A binder for bacterial large ribosomal subunit protein bL21 faced a mixed chemical problem. The site, built from strands and their connecting loops, set hydrophobic side chains beside charged groups and exposed backbone, and an 80-residue minibinder had to meet them all, chiefly with its second and third helices. All structures and outcomes here were computed, with no affinity measurements behind them.

Target sequence: MYAIIEVGGKQYKVEEGMELYTEKLVGYEPGAEVVLDKVLFVKGDSAKIGKPYVENAKVVAEVVKHGKDKKVLVVKFQGRKNYRRKKGHRQHYTALKIKKIEA

Starting binder: EEEEEEENEALLALLSDDAQNNILLSIEMVEEALKEPDARGLYPPIYERYRIQLARFAAEDPLAGYVFRRMFNYTMRKYQ

In silico complex, binder last:
């Protein structure tokens, strides 16, 4: 059983017990419960298709930590993309433990 | 068939990383729904969602809307 959810304009495929890395969720401390109610799709015994969100569906998660990735300049292996200026900032993230998919 | 799939992949690669991810997951949702034993009963909600998602993709980038339409149509033909 898995769900596809929307967080901050990005879509994520999640399963129970999974650790998910998203953009930083401001206002949540490690250990806090997060209810993610923008559920686009649920695949269990049958498929539930959201319009755009599945009604009465939510994903319950717990904040594990907040952090930043180290700055990574991938200049040498992305020639075509290299001319596109990257922001060069470390990305702040939130790690979530997916506890339950309710649909 | 295979040539169309390669064209779709090439076009998809022109989009931002976020758009590519969102389109691919949107197509995965359609593919998984089409694999259901009662897939025909899911066609109306599949097309309703497609219209909503197409409008959202096109609003952010007309090319993203175009690519999504191509990939959706290809997927529906493949599984019919």
């Amino acid at each position: 059983m898995y769900a596809i959810i929307e967080v901050g304009g990005k879509q994520y495929k999640v399963e129970e017990g999974m650790e998910l890395y998203t953009e930083k969720l401001v206002g949540y401390e490690p250990g806090a419960e997060v209810v993610l109610d923008k559920v686009l799709f649920v695949k269990g015994d049958s498929a539930k298709i959201g319009k755009p969100y599945v009604e009465n569906a939510k994903v319950v998660a717990e904040v594990v930590k907040h952090g930043k990735d180290k700055k990574v300049l991938v200049v040498k292996f992305q020639g075509r993309k290299n001319y596109r200026r990257k922001k060069g900032h470390r990305q702040h993230y939130t790690a979530l433990k997916i506890k339950k998919i309710e649909a | 068939e295979e040539e169309e799939e390669e064209e779709n992949e090439a076009l998809l690669a022109l989009l931002s990383d976020d758009a590519q991810n969102n389109i691919l997951l949107s197509i995965e949702m359609v593919e998984e729904a089409l694999k259901e034993p009662d897939a025909r009963g899911l066609y109306p909600p599949i097309y309703e969602r497609y219209r909503i998602q197409l409008a959202r993709f096109a609003a952010e980038d007309p090319l993203a809307g175009y690519v999504f339409r191509r990939m959706f149509n290809y997927t529906m033909r493949k599984y019919q």

Each mutant was made from the best design so far, called the template, and compared with it. Every swap was in the binder.

The first swap, P45A, replaced a helix 3 proline that only grazed target I49 and K51. The predicted outcome for engagement of the target was an improvement. Alanine touched the same residues just as lightly, and binder E48 lost its salt bridge to target K51, so the contacts did not explain the gain. Alanine may simply have suited the helix better. P45A was carried forward.

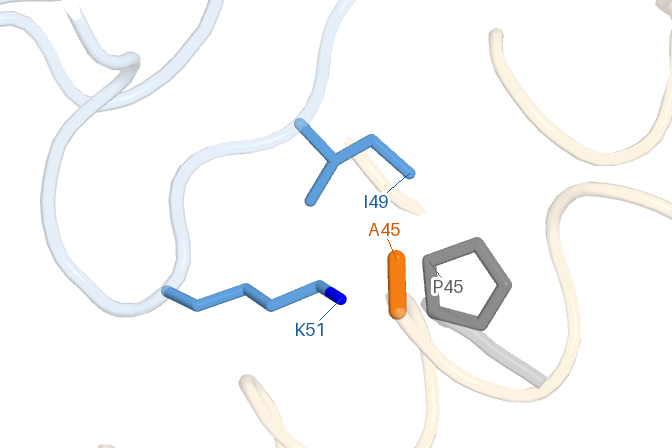
P45A beside target I49 and K51, with the old side chain gray, the new one orange and target residues blue. Each close-up shows one of several predicted models, with close polar atoms joined by dashes; the description keeps to bonds found in a majority of the models.

The next mutant combined M29V and I46V. M29, in helix 2, lay against target I4, L40 and F41, and I46, in helix 3, against target I49. Predicted binding strength seemed about level with the template, which was retained. V29 met target F41 and I49, while V46 scarcely reached I49. This hydrophobic patch apparently tolerated smaller aliphatic groups.

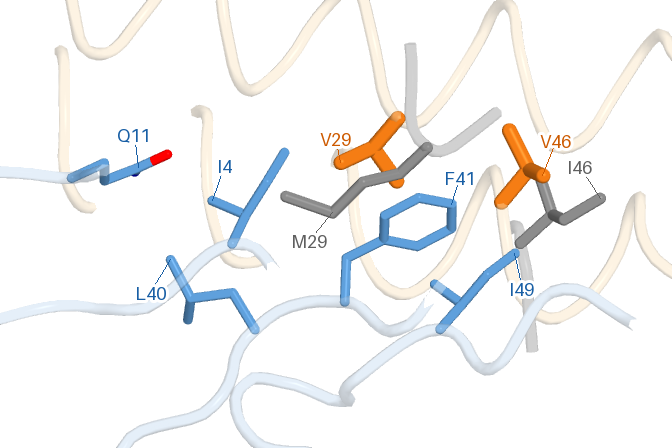
M29V and I46V with target I4, L40, F41 and I49.

L25F altered a helix 2 leucine seated against target I4, Q11 and Y12. Modelled recognition of the target was far poorer than in the template. No reliable bound arrangement emerged, leaving no new contacts to interpret, although the rigid ring plausibly did not fit leucine's space.

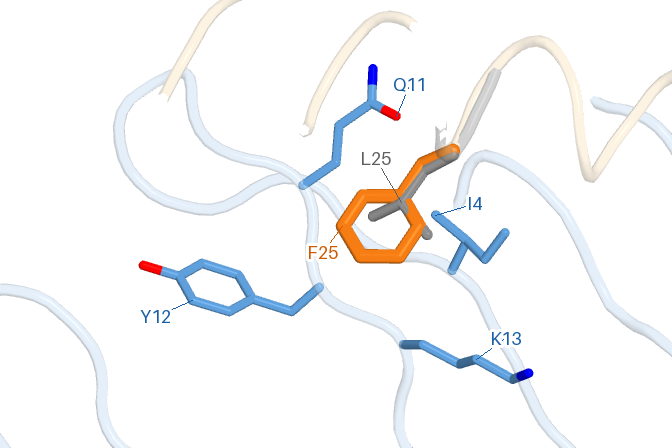
L25F laid onto the template's pose, near target I4, Q11, Y12 and K13.

E36K and I46M came together. The binder's loop residue E36 formed a salt bridge with target K43 and rested on S46 and A47, while binder I46 met target I49. The computed outcome was a large loss of engagement, and the binder could not be placed with confidence. Repulsion between the new lysine and target K43 was a likely contributor, but neither swap was tested alone.

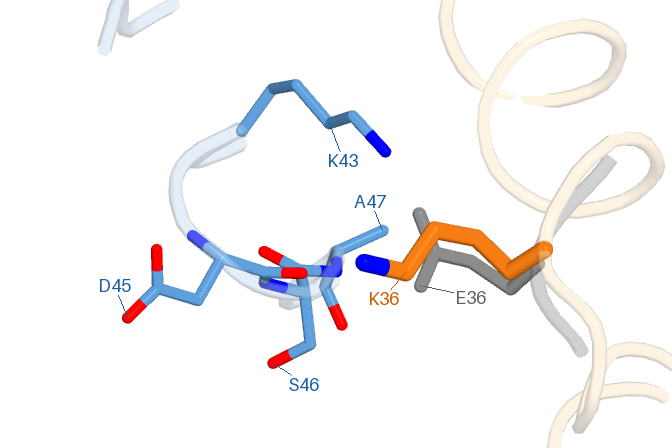
E36K laid onto the template's pose, near target K43, D45, S46 and A47.

E36H changed only the glutamate that paired with target K43. Predicted binding strength was lower than for the template. Histidine kept contact with target S46 but lost A47 and the salt bridge. A new ion pair between binder D17 and target K86 apparently did not make up for the missing negative charge.

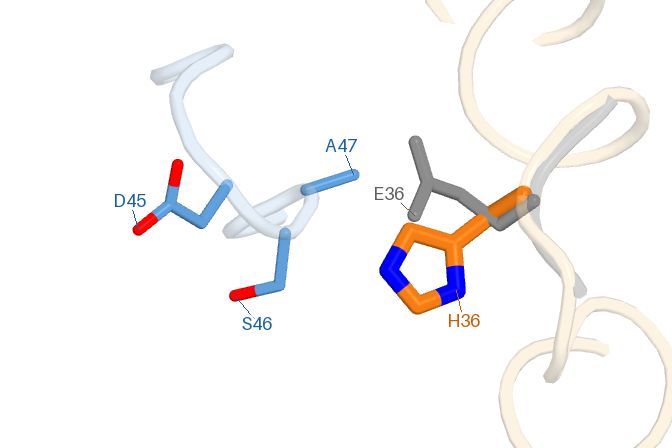
E36H near target D45, S46 and A47, with the old binder laid onto the new pose.

R49Q replaced a helix 3 arginine that, in the template, leaned on target L40 and I49 and hydrogen-bonded to the backbone of P52. Modelled recognition was greatly improved. Glutamine bonded to the backbone of target L40, G50 and P52 and lay against I49 and P52, while binder R56 gained a hydrogen bond to target Y53. A neutral amide, able both to donate and to accept hydrogen bonds, probably suited this exposed backbone. The mutant became the template.

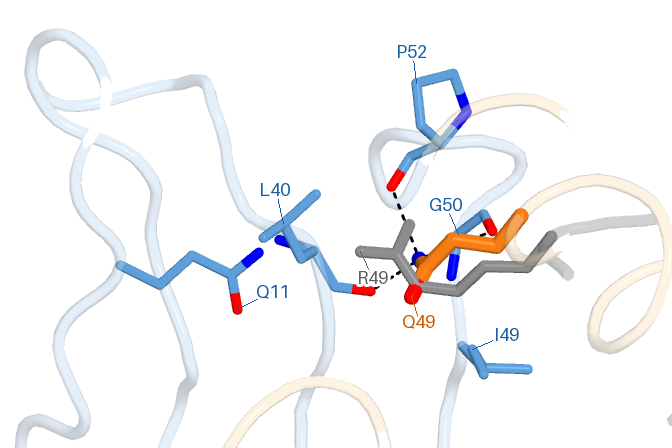
R49Q with target L40, I49, G50 and P52.

Q49M exchanged that backbone-bonding glutamine for methionine. The predicted outcome for engagement was a loss. Only the contact with target I49 remained, suggesting that a nonpolar chain of similar size could not stand in for the amide.

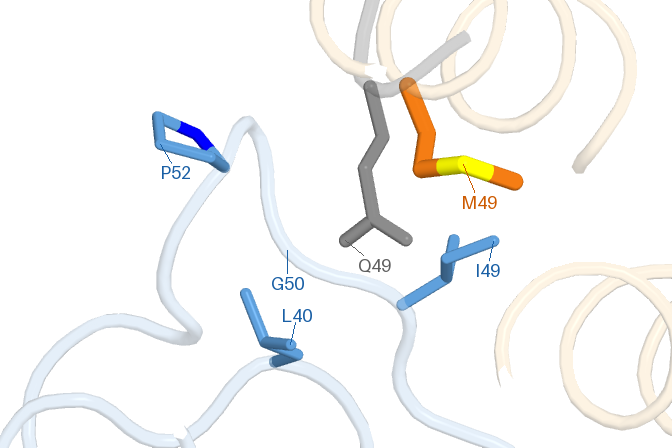
Q49M with target L40, I49, G50 and P52.

M29Y was paired with F57S. M29 covered target I4, L40 and F41, whereas F57, in helix 3, just brushed target Q11. Computed binding strength was far lower than for the template. The binder shifted, with Y29 meeting target L40, F41 and I49 and bonding to the G50 backbone, and S57 making no lasting contact. Binder E28 gained packing, but N22 lost its backbone bonds to target G9 and Q11. Either swap could have contributed to the displacement.

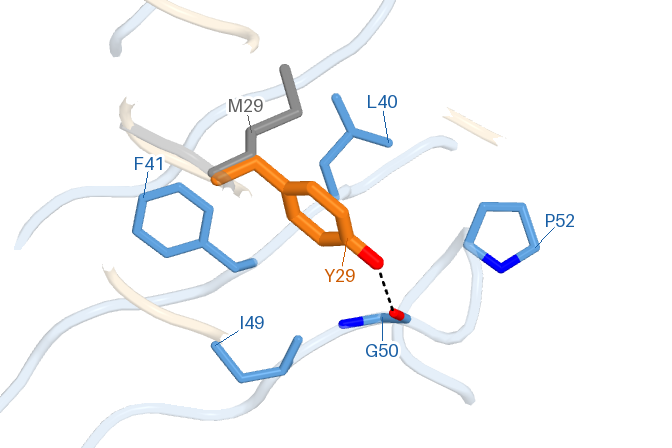
M29Y near target L40, F41, I49 and G50, with the old binder laid onto the new pose.

Q49H put histidine where glutamine bridged the backbone of target L40, G50 and P52. Predicted recognition was poorer than in the template. Histidine touched target I49 and made none of those bonds, perhaps because its ring could not aim its polar atoms as the flexible amide did.

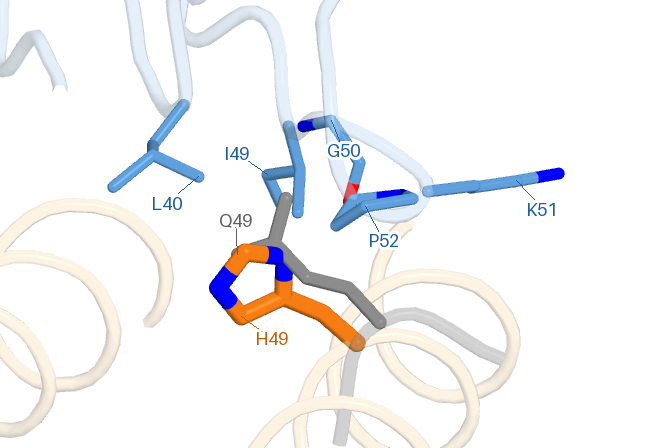
Q49H with target L40, I49, G50 and P52.

M29Y was then made alone, at the patch formed by target I4, L40 and F41. The modelled outcome was a loss of engagement. Tyrosine kept those partners and added I49, but binder E28 lost its hydrogen bond to target Y2, and binder D18 approached the like-charged target E23. The ring seemed to disturb contacts elsewhere. The larger loss in the double mutant suggested that F57S had added a cost there.

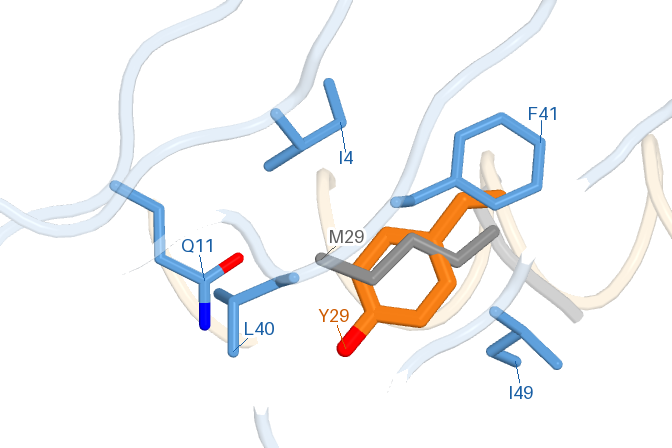
M29Y with target I4, L40, F41 and I49.

M29W changed the same methionine, alongside E48Q at a helix 3 residue lying against target K51. Predicted binding strength fell far below the template's. W29 met target I4, F41 and I49 but left L40, while Q48 stayed on K51. Hydrogen bonds from binder S26 and E28 to target Q11 and Y2 disappeared. Aromatic bulk was again a plausible cause, though E48Q could not be excluded.

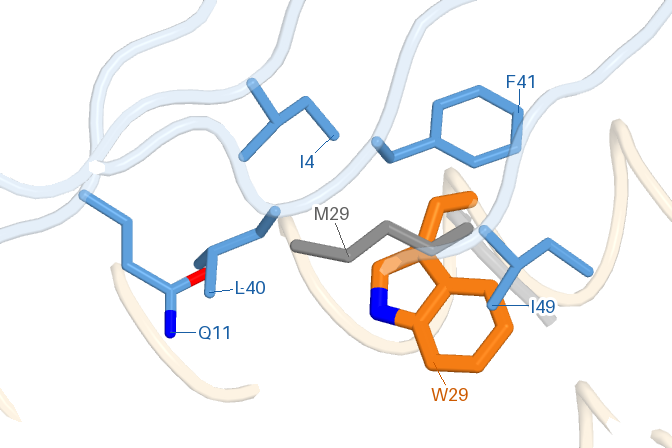
M29W with target I4, L40, F41 and I49.

A33W replaced a helix 2 alanine in faint contact with target F41, A47 and I49. Computed recognition was much poorer than in the template. Tryptophan pressed against F41 and I49, but binder L25, E28 and E36 lost contacts with target I4, Y2 and S46, respectively. The large ring may have wedged the surfaces apart.

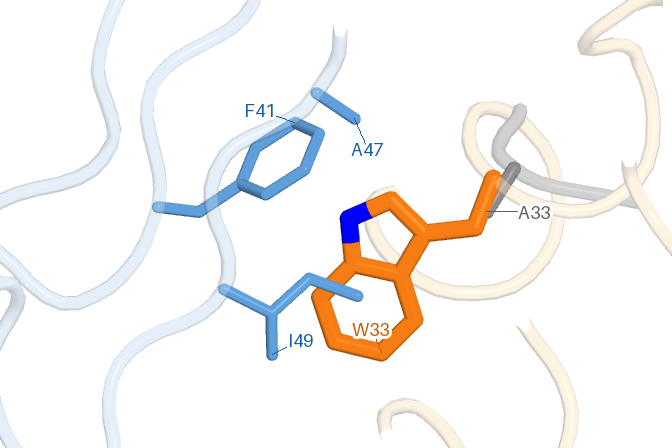
A33W near target F41, A47 and I49, with the old binder laid onto the new pose.

E28R and E36V changed two glutamates. E28, in helix 2, paired with target K13 and hydrogen-bonded to Y2, while E36 paired with target K43 and contacted S46 and A47. The predicted outcome for engagement was a loss. R28 set a positive charge near K13, and V36 hardly reached K43 or A47. The missing salt bridges probably mattered, but their shares could not be separated.

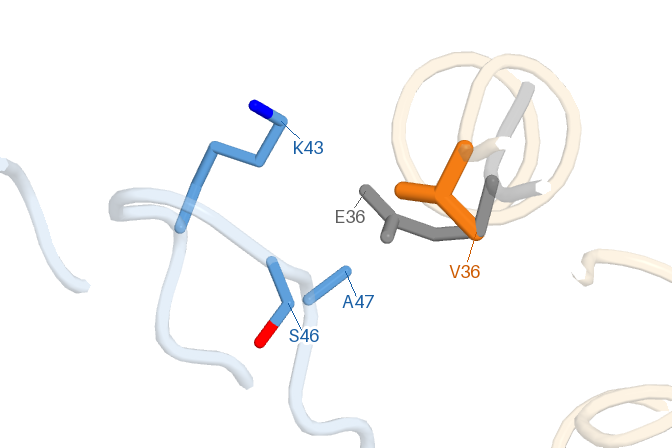
E36V with target K43, S46 and A47.

Q49K substituted lysine for the glutamine bonded to target L40, G50 and P52. Modelled binding strength was far lower than for the template. Lysine kept all those backbone bonds, so their presence alone did not explain the ranking. Its packing moved from target P52 to G50, and binder S26, A45 and I46 lost contacts. Confining a charge against the backbone may have been costly, consistent with glutamine's advantage over arginine.

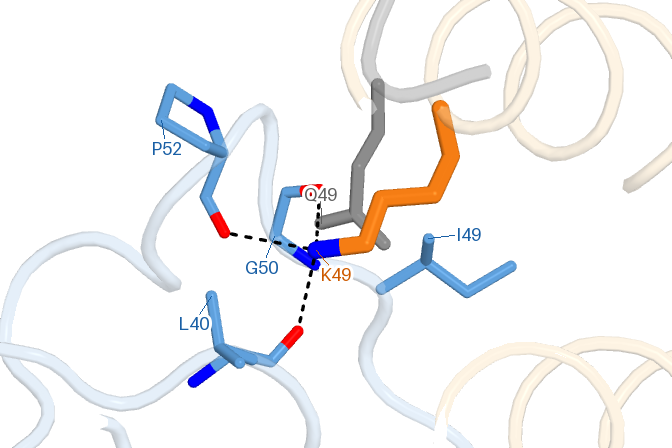
Q49K with target L40, I49, G50 and P52.

A33S came with Q53L. A33 skimmed target F41, A47 and I49, and Q53, in helix 3, skimmed target Q11 and L40. Predicted recognition was improved over the template. S33 kept the same light contacts, and L53 only brushed Q11. The contacts offered no clear explanation, and neither swap could be credited alone. Both were carried forward.

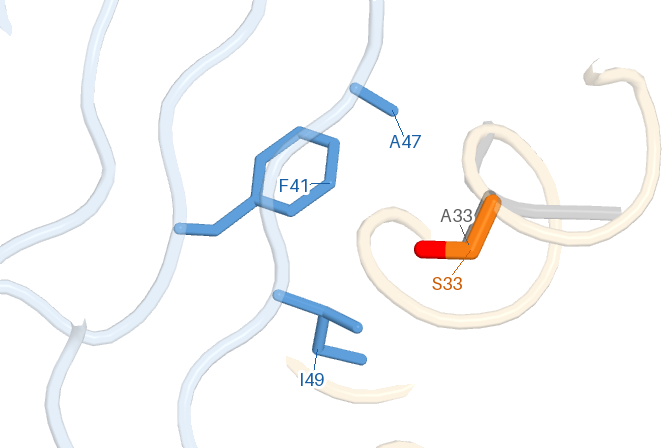
A33S with target F41, A47 and I49.

S33M and I46Y changed that lightly touching serine and the isoleucine resting on target I49. The computed outcome was a large loss of engagement. M33 settled against target F41, A47 and I49, and Y46 against I49, but binder D18 and A45 lost packing on target K10 and K51. Together, the larger side chains probably crowded the patch.

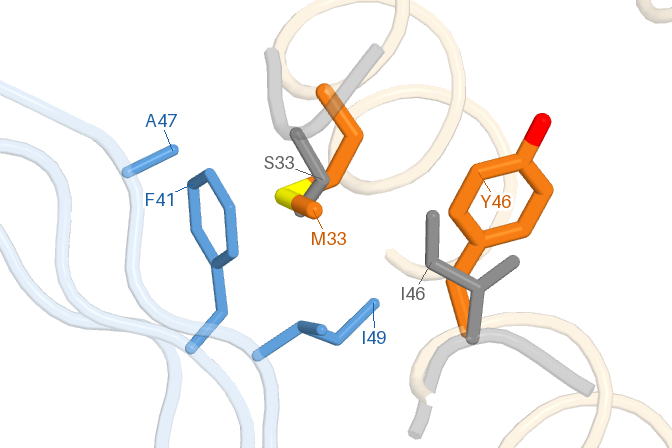
S33M and I46Y with target F41, A47 and I49.

Q49N shortened the amide side chain that reached the backbone of target L40, G50 and P52. Predicted binding strength seemed about level with the template, which stayed in place. Asparagine kept the G50 bond and the I49 contact, and binder M29 also reached target I49. A neutral amide seemed to matter more than the full set of bonds.

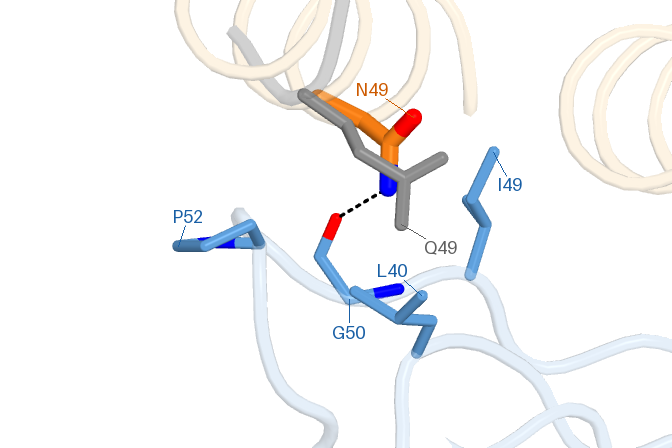
Q49N with target L40, I49, G50 and P52.

The best design overall carried A33S, P45A, R49Q and Q53L. Its interface was modelled with confidence, and it was predicted to bind far better than the starting binder.

Final binder: EEEEEEENEALLALLSDDAQNNILLSIEMVEESLKEPDARGLYPAIYEQYRILLARFAAEDPLAGYVFRRMFNYTMRKYQ

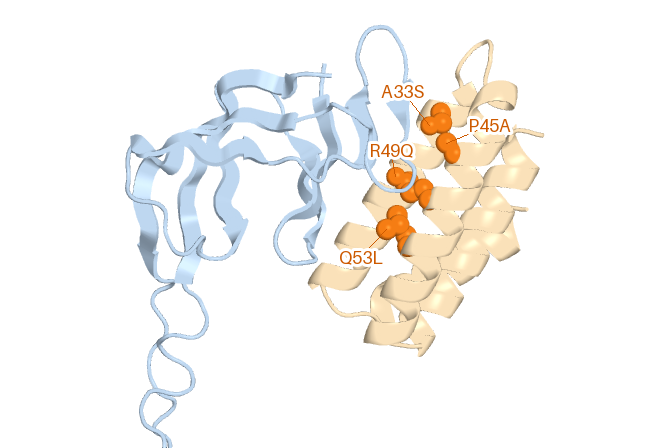
The final complex, with the target pale blue, the binder pale orange and side chains that differ from the start as orange spheres.

Against this target, the predictions favored a neutral amide, glutamine or asparagine, at binder position 49, facing the backbone around target G50. They favored aliphatic side chains at binder positions 25, 29 and 46 over the patch of target I4, L40, F41 and I49, with a small residue at 33 and alanine over proline at 45. Around that core, they favored glutamate at 36 for target K43, and probably at 28 for K13. Binder D18, N21, N22 and R56 supplied further polar contacts but were never varied. The choices to avoid were aromatic rings at 25 and 29, bulk at 33, loss of the acid at 36, and positive, nonpolar or ring-shaped side chains at 49.